# Side-chain swaps in a minibinder against an ArsR family regulator

A phenylalanine stood out among the leucines of a mostly helical site on the target, an ArsR family transcriptional regulator from Pseudomonadota. Facing it was a helical minibinder of 69 residues. All structures and binding outcomes described here were predicted by computer, and none was measured.

Target sequence: MELDKAAVCLSKLGNPARLAMFRLLVKAGDEGLAVGDIQKELNMPHSTLSHHISHMMTSGLLIQSREGRVLRCRLDYQLTNSLLDYLMEDCCKGLQKA

Starting binder sequence: SEITRLASRLMSLAEQARGKDEEIVEQGASVASLSHAAVGGGVKDPKYIEKIEAFLRPNIRRVKSVLAQ

Computed backbone of the complex, before any changes:
Amino acid sequence: MELDKAAVCLSKLGNPARLAMFRLLVKAGDEGLAVGDIQKELNMPHSTLSHHISHMMTSGLLIQSREGRVLRCRLDYQLTNSLLDYLMEDCCKGLQKA
Amino acid sequence: SEITRLASRLMSLAEQARGKDEEIVEQGASVASLSHAAVGGGVKDPKYIEKIEAFLRPNIRRVKSVLAQ
């Protein structure tokens, strides 16, 4: 992952509402959550929720798909792990020894 | 898991430190959320798990330092 992509991802997570949404989707796991369930859990207006979903999709961290009548949101776990790998790069080499 | 425990602690500390050094606090919250997502995505490689835990501990210390100010 490149610095610019990592910076975009972090900029989207650096907002309280989007971070809460991200955490909720983490709890949901691979199946994700329907948009209606996200709205209920976060107790936010539909237009506000749609705005934040759009921001998260721009980063690629959130994937939205249609399943019948329902829009479902999931995390891209490959991208999420790639972001974490980027942050951990060269970690612990200088901190493992006193 | 240990990752879940450390990530939950980091998130709790970041919530308490909200409004202080925003950059350190936001980085801590993001790291906690990403670590939770790694567990939710089924991370199983022991070397990768060890790296995540080792990365979480310094972030916990940083946010705790912000709270102590």

The binder's second helix lay across that phenylalanine, target Phe22, while its third helix covered target Leu84 and Met88. Every swap was made in the binder. Each variant was built on and compared with the working design, meaning the best design so far, and its swaps were carried forward only where stated.

1. The swap p.Leu34Phe changed a second-helix leucine that rested against target Leu13, Leu83 and Leu84. The variant ranked lower than the starting design. It could not be placed on the target with confidence, so its contacts were unknown. A rigid aromatic ring may have fitted poorly where a leucine had nestled among other leucines.

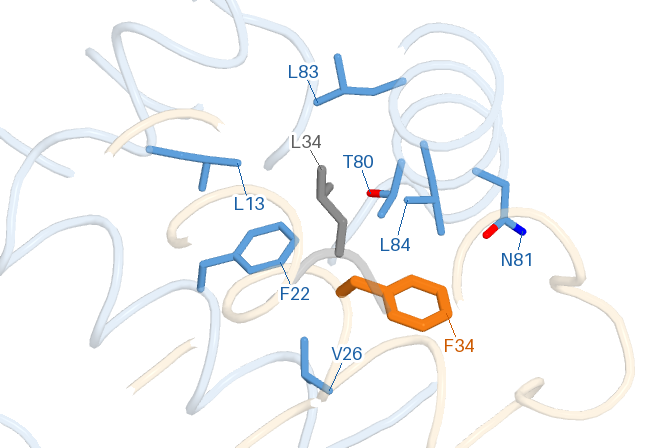
The swap p.Leu34Phe is overlaid on the earlier pose, with the old side chain gray, the new one orange and target residues, including Leu13, Leu83 and Leu84, blue. Only one of the repeated predictions is pictured each time, with dashes for its possible hydrogen bonds; some don't hold up in repeat predictions, and the text doesn't count them.

2. This variant combined p.Met11Glu and p.Tyr48Arg. In the first helix, Met11 leaned on target Arg23. In the third, Tyr48 hydrogen-bonded to target Asp85 and the backbone of Asn81, and lay against Asp85 and Met88. The pair was inferior by the score. No reliable pose emerged, and neither swap could be blamed separately. Placing opposite charges near target Arg23 and Asp85 was evidently not enough.

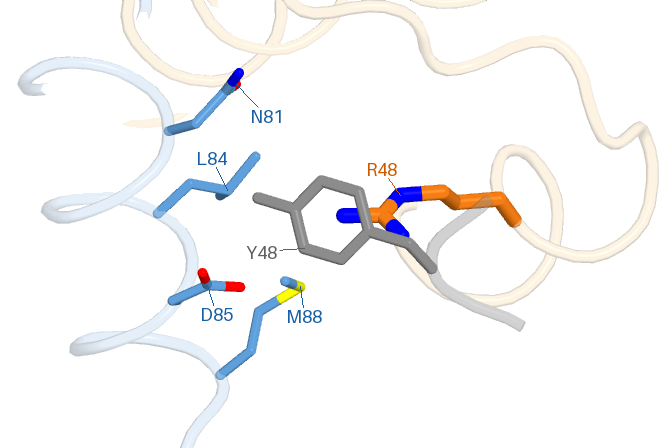
An overlay on the earlier pose shows p.Tyr48Arg beside target Asn81, Leu84, Asp85 and Met88.

3. Here p.Tyr48Arg was paired with p.Gly40Lys. Tyr48 still engaged target Asn81, Asp85 and Met88, while Gly40, in the second helix, only grazed target Asp30 and Tyr77. The modelled interface improved greatly, and this became the working design. Arg48 formed a salt bridge with target Asp85 and rested on Asn81. Lys40 lay along target Val26 and Gly29 and hydrogen-bonded to the backbone of Lys27, although binder Leu34 lost its contact with target Leu13. Lysine probably suited this spot because its carbon chain could cover nonpolar surface while its tip reached a backbone oxygen. Neither swap was tested alone, so the credit remained shared.

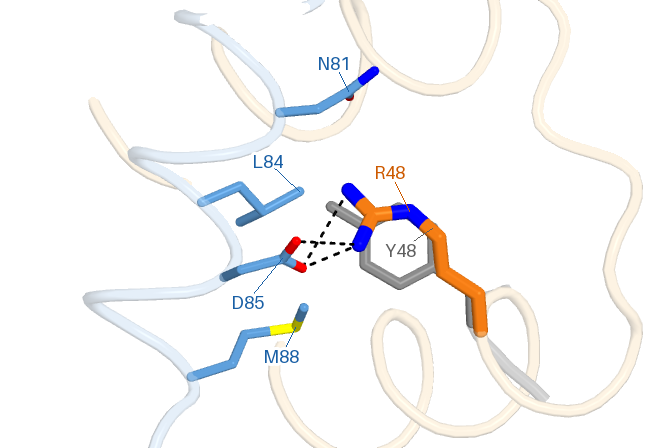
The swap p.Tyr48Arg appears with target Asn81, Leu84, Asp85 and Met88.

4. Two second-helix alanines were changed by p.Ala29Asp and p.Ala37Ser. Ala29 had brushed target Leu19, and Ala37 had sat against target Phe22 and Tyr77. The variant ranked far lower. Its position on the target was uncertain, but both swaps put polar groups near nonpolar surface, where shedding water without gaining a hydrogen bond would have been costly.

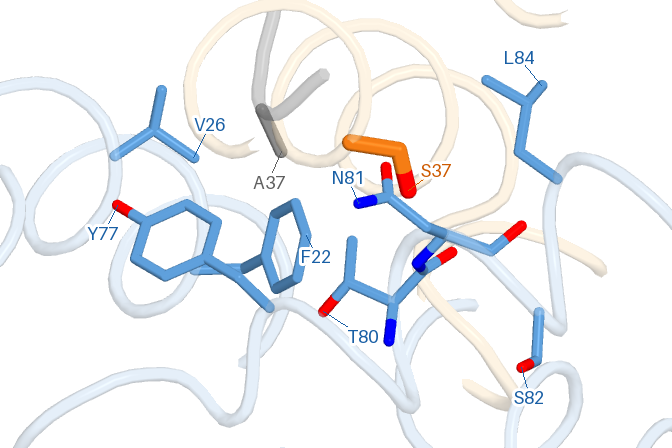
Laid onto the earlier pose, p.Ala37Ser is shown near target Phe22, Val26 and Tyr77.

5. The single swap p.Ala54Leu enlarged a third-helix residue that had no consistent contact with the target. The result was expected to be a much weaker binder. Leu54 just reached target Cys92, and binder Lys40 gained packing against target Lys27. These contacts did not explain the loss.

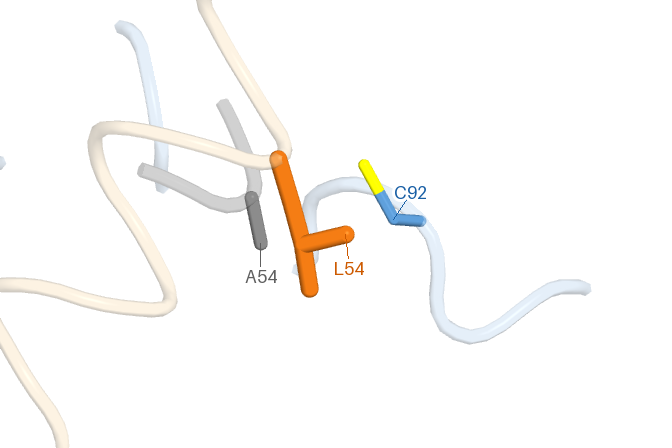
The swap p.Ala54Leu is drawn with target Cys92.

6. Tryptophans entered the second helix through p.Ala37Trp and p.Gly41Trp. Ala37 had touched target Phe22 and Tyr77, and Gly41 had skimmed that same tyrosine. By the score, this variant was far inferior. No trustworthy pose was found. The largest of the side chains, introduced twice about a helical turn apart, may have kept the helix from approaching the target.

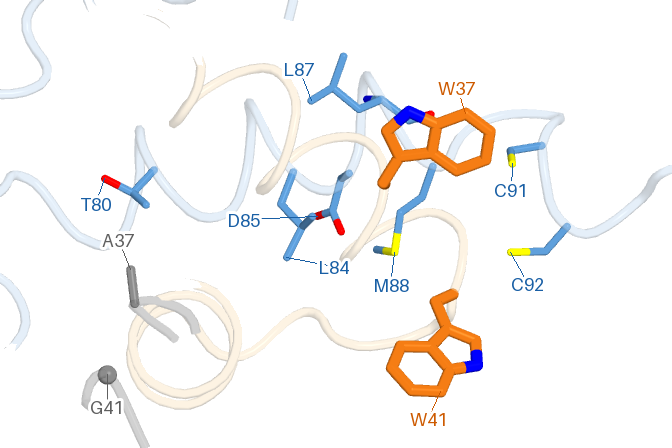
The swaps p.Gly41Trp and p.Ala37Trp are superimposed on the earlier pose, with target Thr80, Leu84 and Met88 among the residues drawn.

7. With p.Glu26Gly, the second helix gave up a side chain that had lain against target Gly14. The variant ranked higher and became the working design. Gly26 made no lasting contact, so new packing could not account for the gain. One possibility was that holding a charged group against the target without a partner cost more than the contact returned.

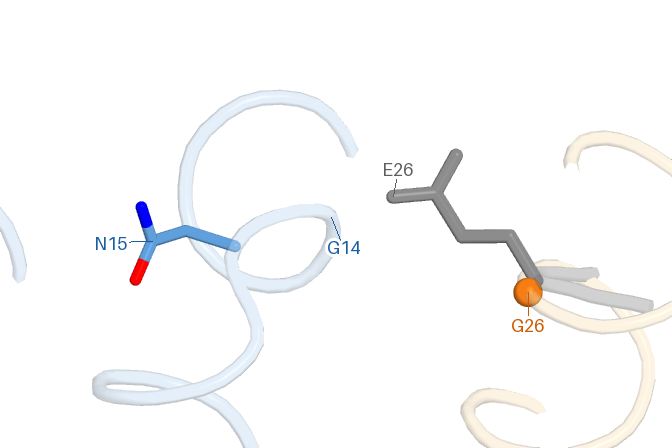
The swap p.Glu26Gly is shown next to target Gly14 and Asn15.

8. One turn along the helix, p.Ser30Tyr replaced a serine that lightly touched target Leu13 and Leu19. The modelled interface deteriorated sharply. Tyr30 did make contact with target Leu10 and Gly14, but its long ring was probably too bulky for the space. Added contact did not guarantee a better fit.

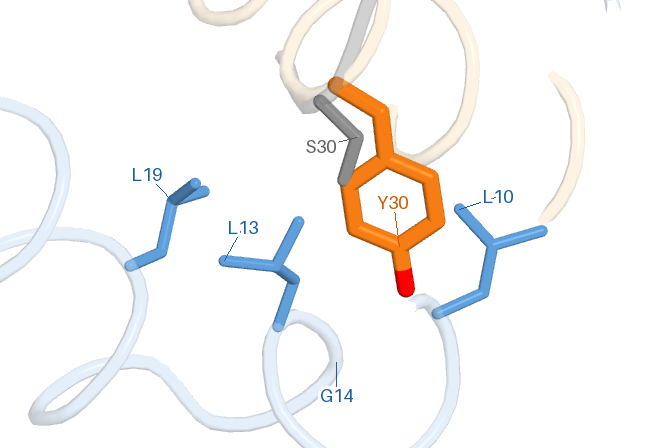
Target Leu10, Leu13, Gly14 and Leu19 are drawn around p.Ser30Tyr.

9. The same serine was changed by p.Ser30Ile, together with p.Ser33Ala, which altered a serine lying on target Phe22. This variant was expected to be a stronger binder, and both swaps were kept. Ile30 settled against target Leu13, while Ala33 preserved the contact with target Phe22. Trading hydroxyl groups for compact hydrocarbon plausibly suited this oily patch, although the two contributions were not separated.

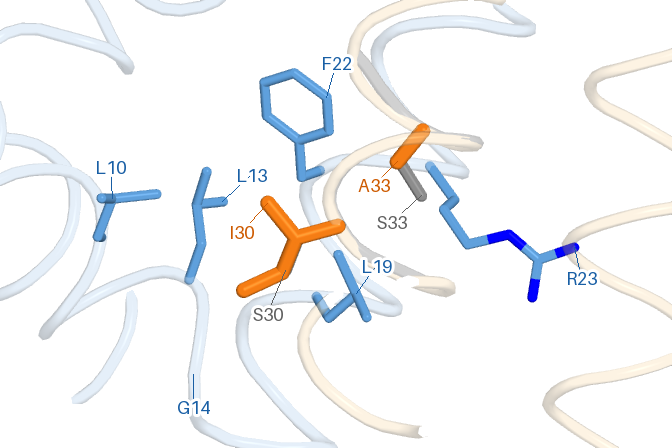
The swaps p.Ser33Ala and p.Ser30Ile appear with target Leu10, Leu13, Leu19 and Phe22.

10. Next, p.Ile30Val shortened the residue on target Leu13, and p.Ala54Thr altered an alanine with no regular target partner. The variant ranked far below the working design. Val30 still met target Leu13, and Thr54 stayed out of the interface, leaving no explanation in the contacts. Suspicion fell on position 54, given variant 5, but a cost from valine could not be excluded.

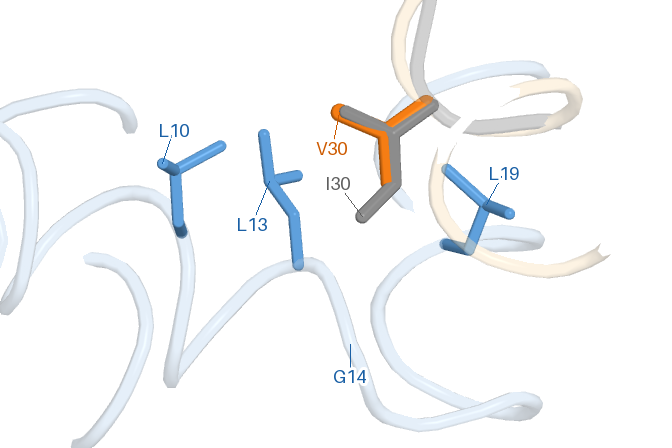
The swap p.Ile30Val is seen beside target Leu10, Leu13, Gly14 and Leu19.

11. The swaps p.Ser35Ala and p.Asn59Gln affected a second-helix serine that grazed target Leu84 and a third-helix asparagine without stable target contact. The ranking was essentially unchanged, and neither was kept. Ala35 grazed the same leucine and Gln59 found no partner, as might be expected of mild changes outside the core of the site.

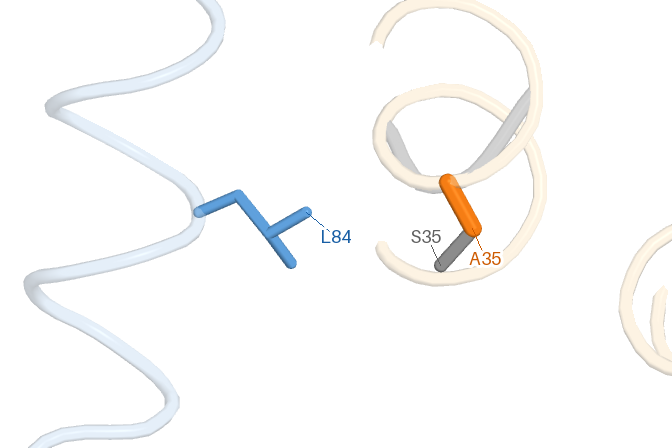
The swap p.Ser35Ala is shown with target Leu84.

12. This variant joined p.Gly41Tyr, at the glycine skimming target Tyr77, with p.Arg61Ser, at a third-helix position outside the interface. It came out about level by the score, so the working design stood. Tyr41 rested against target Tyr77, and Ser61 made no persistent contact. Position 41 could apparently hold an aromatic ring, though any benefit was either small or offset by the other swap.

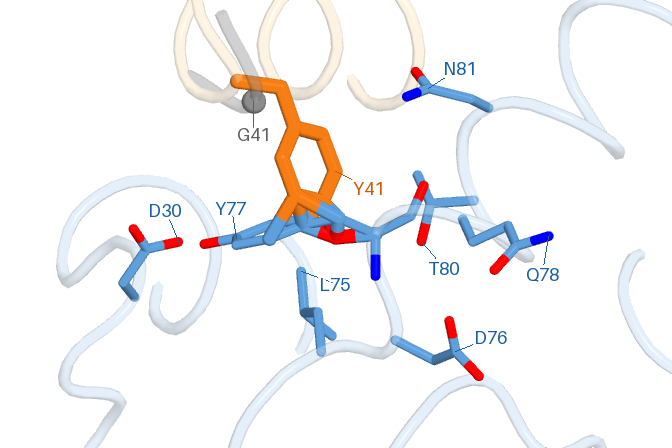
The swap p.Gly41Tyr is drawn near target Asp30, Tyr77, Thr80 and Asn81.

13. Neither p.Thr4Glu, in the first helix, nor p.Ala54Ser replaced a residue in regular contact with the target. The variant was expected to bind much more weakly. The new residues also stayed clear, and binder Arg48 even gained a hydrogen bond to target Asn81. Every variant that replaced Ala54 fared badly, which suggested that this small, helix-favoring residue supported the binder's own fold. Only the leucine swap, however, was tested alone.

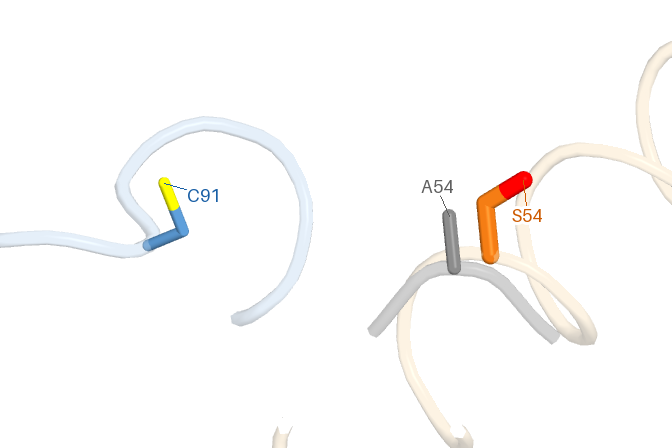
The swap p.Ala54Ser appears with target Cys91.

14. Also in the first helix, p.Ser12Glu changed a serine that had no steady partner on the target. This variant ranked much lower. Glu12 had no such partner either, so the contacts offered no reason. A larger, charged residue may have disturbed how the binder's helices fitted together.

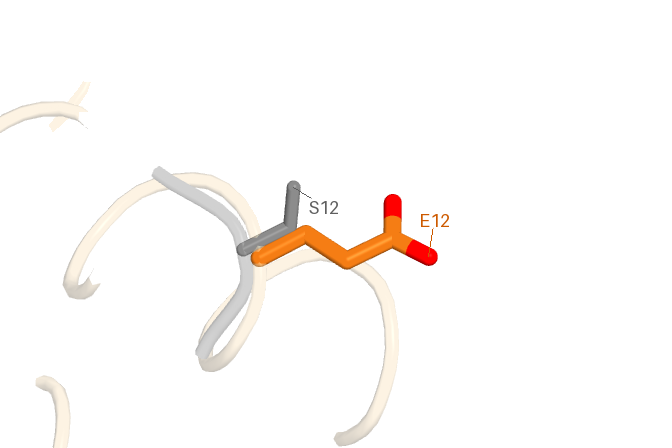
The swap p.Ser12Glu is shown with no target residue near enough to draw.

15. A charge in the third helix was reversed by p.Arg62Glu, where the arginine had brushed target Gln96. The modelled interface deteriorated. Glu62 lost that light touch, which seemed too little to explain the result. The change in the binder's charge may have mattered more.

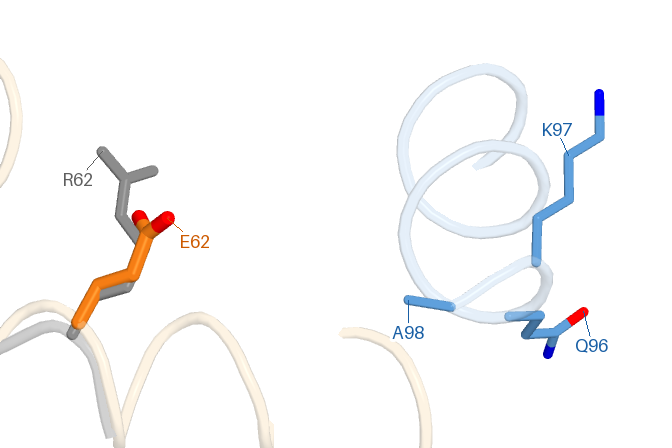
Target Gln96, Lys97 and Ala98 are drawn with p.Arg62Glu.

16. The neighboring swaps p.Lys51Tyr and p.Ile52Met changed third-helix residues that both pressed on target Met88, with Ile52 also meeting target Leu84. The pair was markedly inferior by the score. Met52 kept the isoleucine's partners, but Tyr51 only skimmed target Met88, Cys92 and Lys93. Elsewhere, binder Arg48 gained a hydrogen bond to target Asn81, and binder Phe55 gained contact with target Cys91. Looser cover of target Met88 may have outweighed those additions, though either swap could have been responsible.

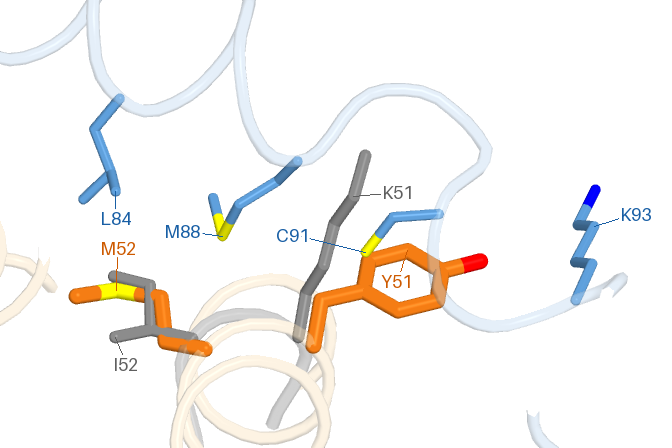
The swaps p.Lys51Tyr and p.Ile52Met are shown with target Leu84, Met88, Cys91 and Lys93.

17. In the second helix, p.Gly26Glu restored the original glutamate, and p.Gln27Phe changed its neighbor. Neither outgoing residue had held a consistent target contact. The variant ranked higher and became the working design. Glu26 returned to target Gly14, and Phe27 lay against target Leu87, extending the nonpolar interface. Because removing the glutamate had helped earlier, the phenylalanine was the likelier source of the gain, but no variant isolated it.

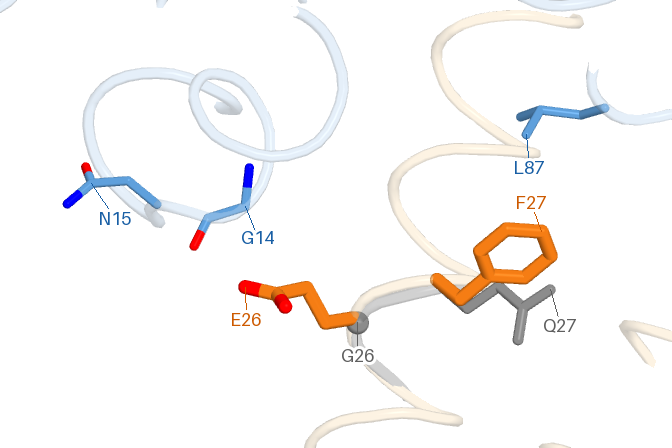
The swaps p.Gln27Phe and p.Gly26Glu appear beside target Gly14, Asn15 and Leu87.

18. The swaps p.Ala37Met and p.Ala38Thr enlarged adjacent second-helix alanines. Ala37 now sat against target Phe22 and Val26, while Ala38 lightly touched target Asn81 and Leu84. A weaker binder was predicted. Met37 reached target Val26, Leu75, Tyr77 and Thr80 but left Phe22, and Thr38 kept the same faint contacts. Binder Lys40 lost its packing on target Gly29, as did binder Arg48 on target Asn81. The extra bulk may have nudged the binder away from its established partners.

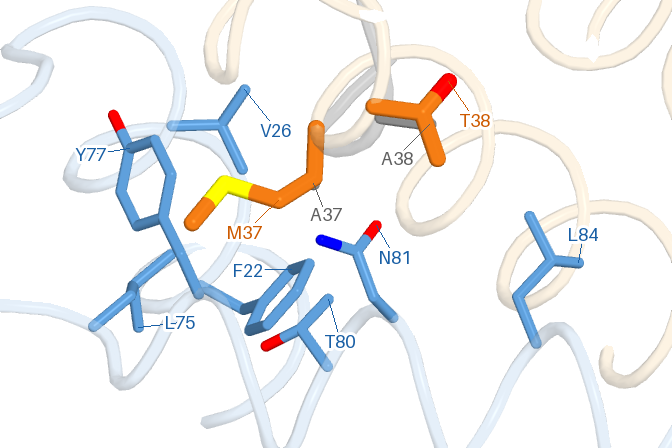
The swaps p.Ala37Met and p.Ala38Thr are drawn among target Phe22, Val26, Tyr77, Asn81 and Leu84.

19. Methionines were introduced by p.Phe27Met and p.Leu34Met. Phe27 had covered target Leu87, and Leu34 had met target Phe22, Leu83 and Leu84. The variant ranked lower. Met27 scarcely reached target Leu87, whereas Met34 kept the leucine's partners and added target Thr80 and Leu87. Binder Ala37 gained target Tyr77, but binder Ile30 lost a contact with target Leu10. Flexible chains perhaps filled these spaces less snugly than the ring and branched chain they replaced.

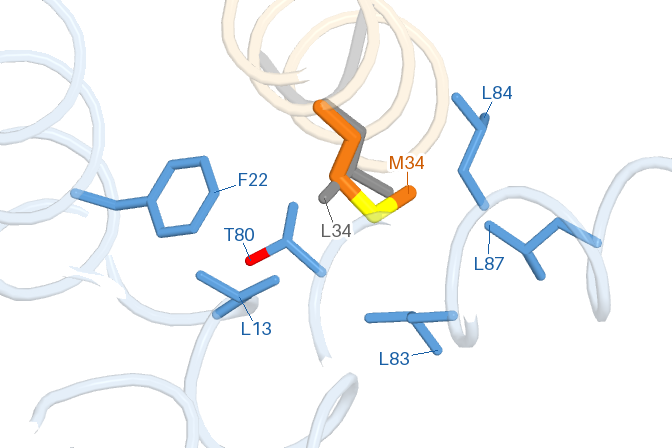
The swap p.Leu34Met is shown with target Phe22, Thr80, Leu83, Leu84 and Leu87.

The best design overall was variant 17, which ranked far higher than the start. It carried p.Gln27Phe, p.Ser30Ile, p.Ser33Ala, p.Gly40Lys and p.Tyr48Arg, with position 26 back at glutamate, and its interface was predicted with confidence.

Final binder sequence: SEITRLASRLMSLAEQARGKDEEIVEFGAIVAALSHAAVKGGVKDPKRIEKIEAFLRPNIRRVKSVLAQ

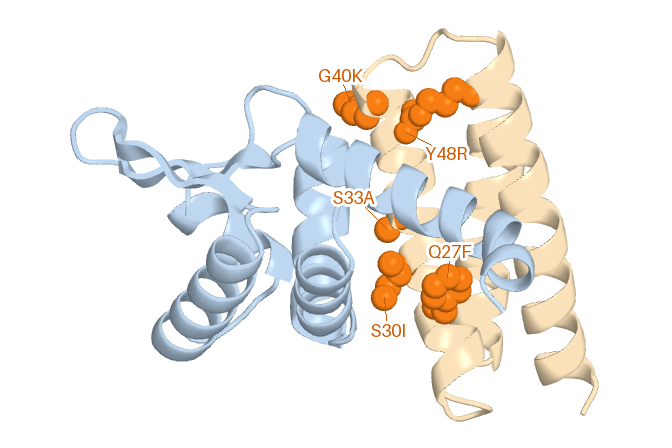
The whole final complex shows the target in pale blue, the binder in pale orange and the side chains that differ from the start as orange spheres.

For this target, the predictions favored a nonpolar core of carefully sized side chains. On the binder's second helix, that meant an aromatic Phe27 over target Leu87, a branched Ile30 against target Leu10 and Leu13, and Leu34 among target Phe22, Leu83 and Leu84. Small alanines at binder positions 33 and 37 left room for target Phe22. On the third helix, Lys51, Ile52 and Phe55 enclosed target Met88, with the phenylalanine also spanning target Leu84, Leu87 and Cys91.

Around that core, the favored design used long charged side chains. Binder Lys40 reached the backbone of target Lys27, and binder Arg48 paired with target Asp85. Binder Glu15 formed a salt bridge with target Arg23, on which binder Met11 also rested.

The predictions disfavored aromatic rings at binder positions 30 and 34, glutamate at 12 or 62, and replacement of Ala54, even though the last three positions hardly met the target. Bulkier or polar residues at 37 also fared poorly, although that evidence came only from paired swaps.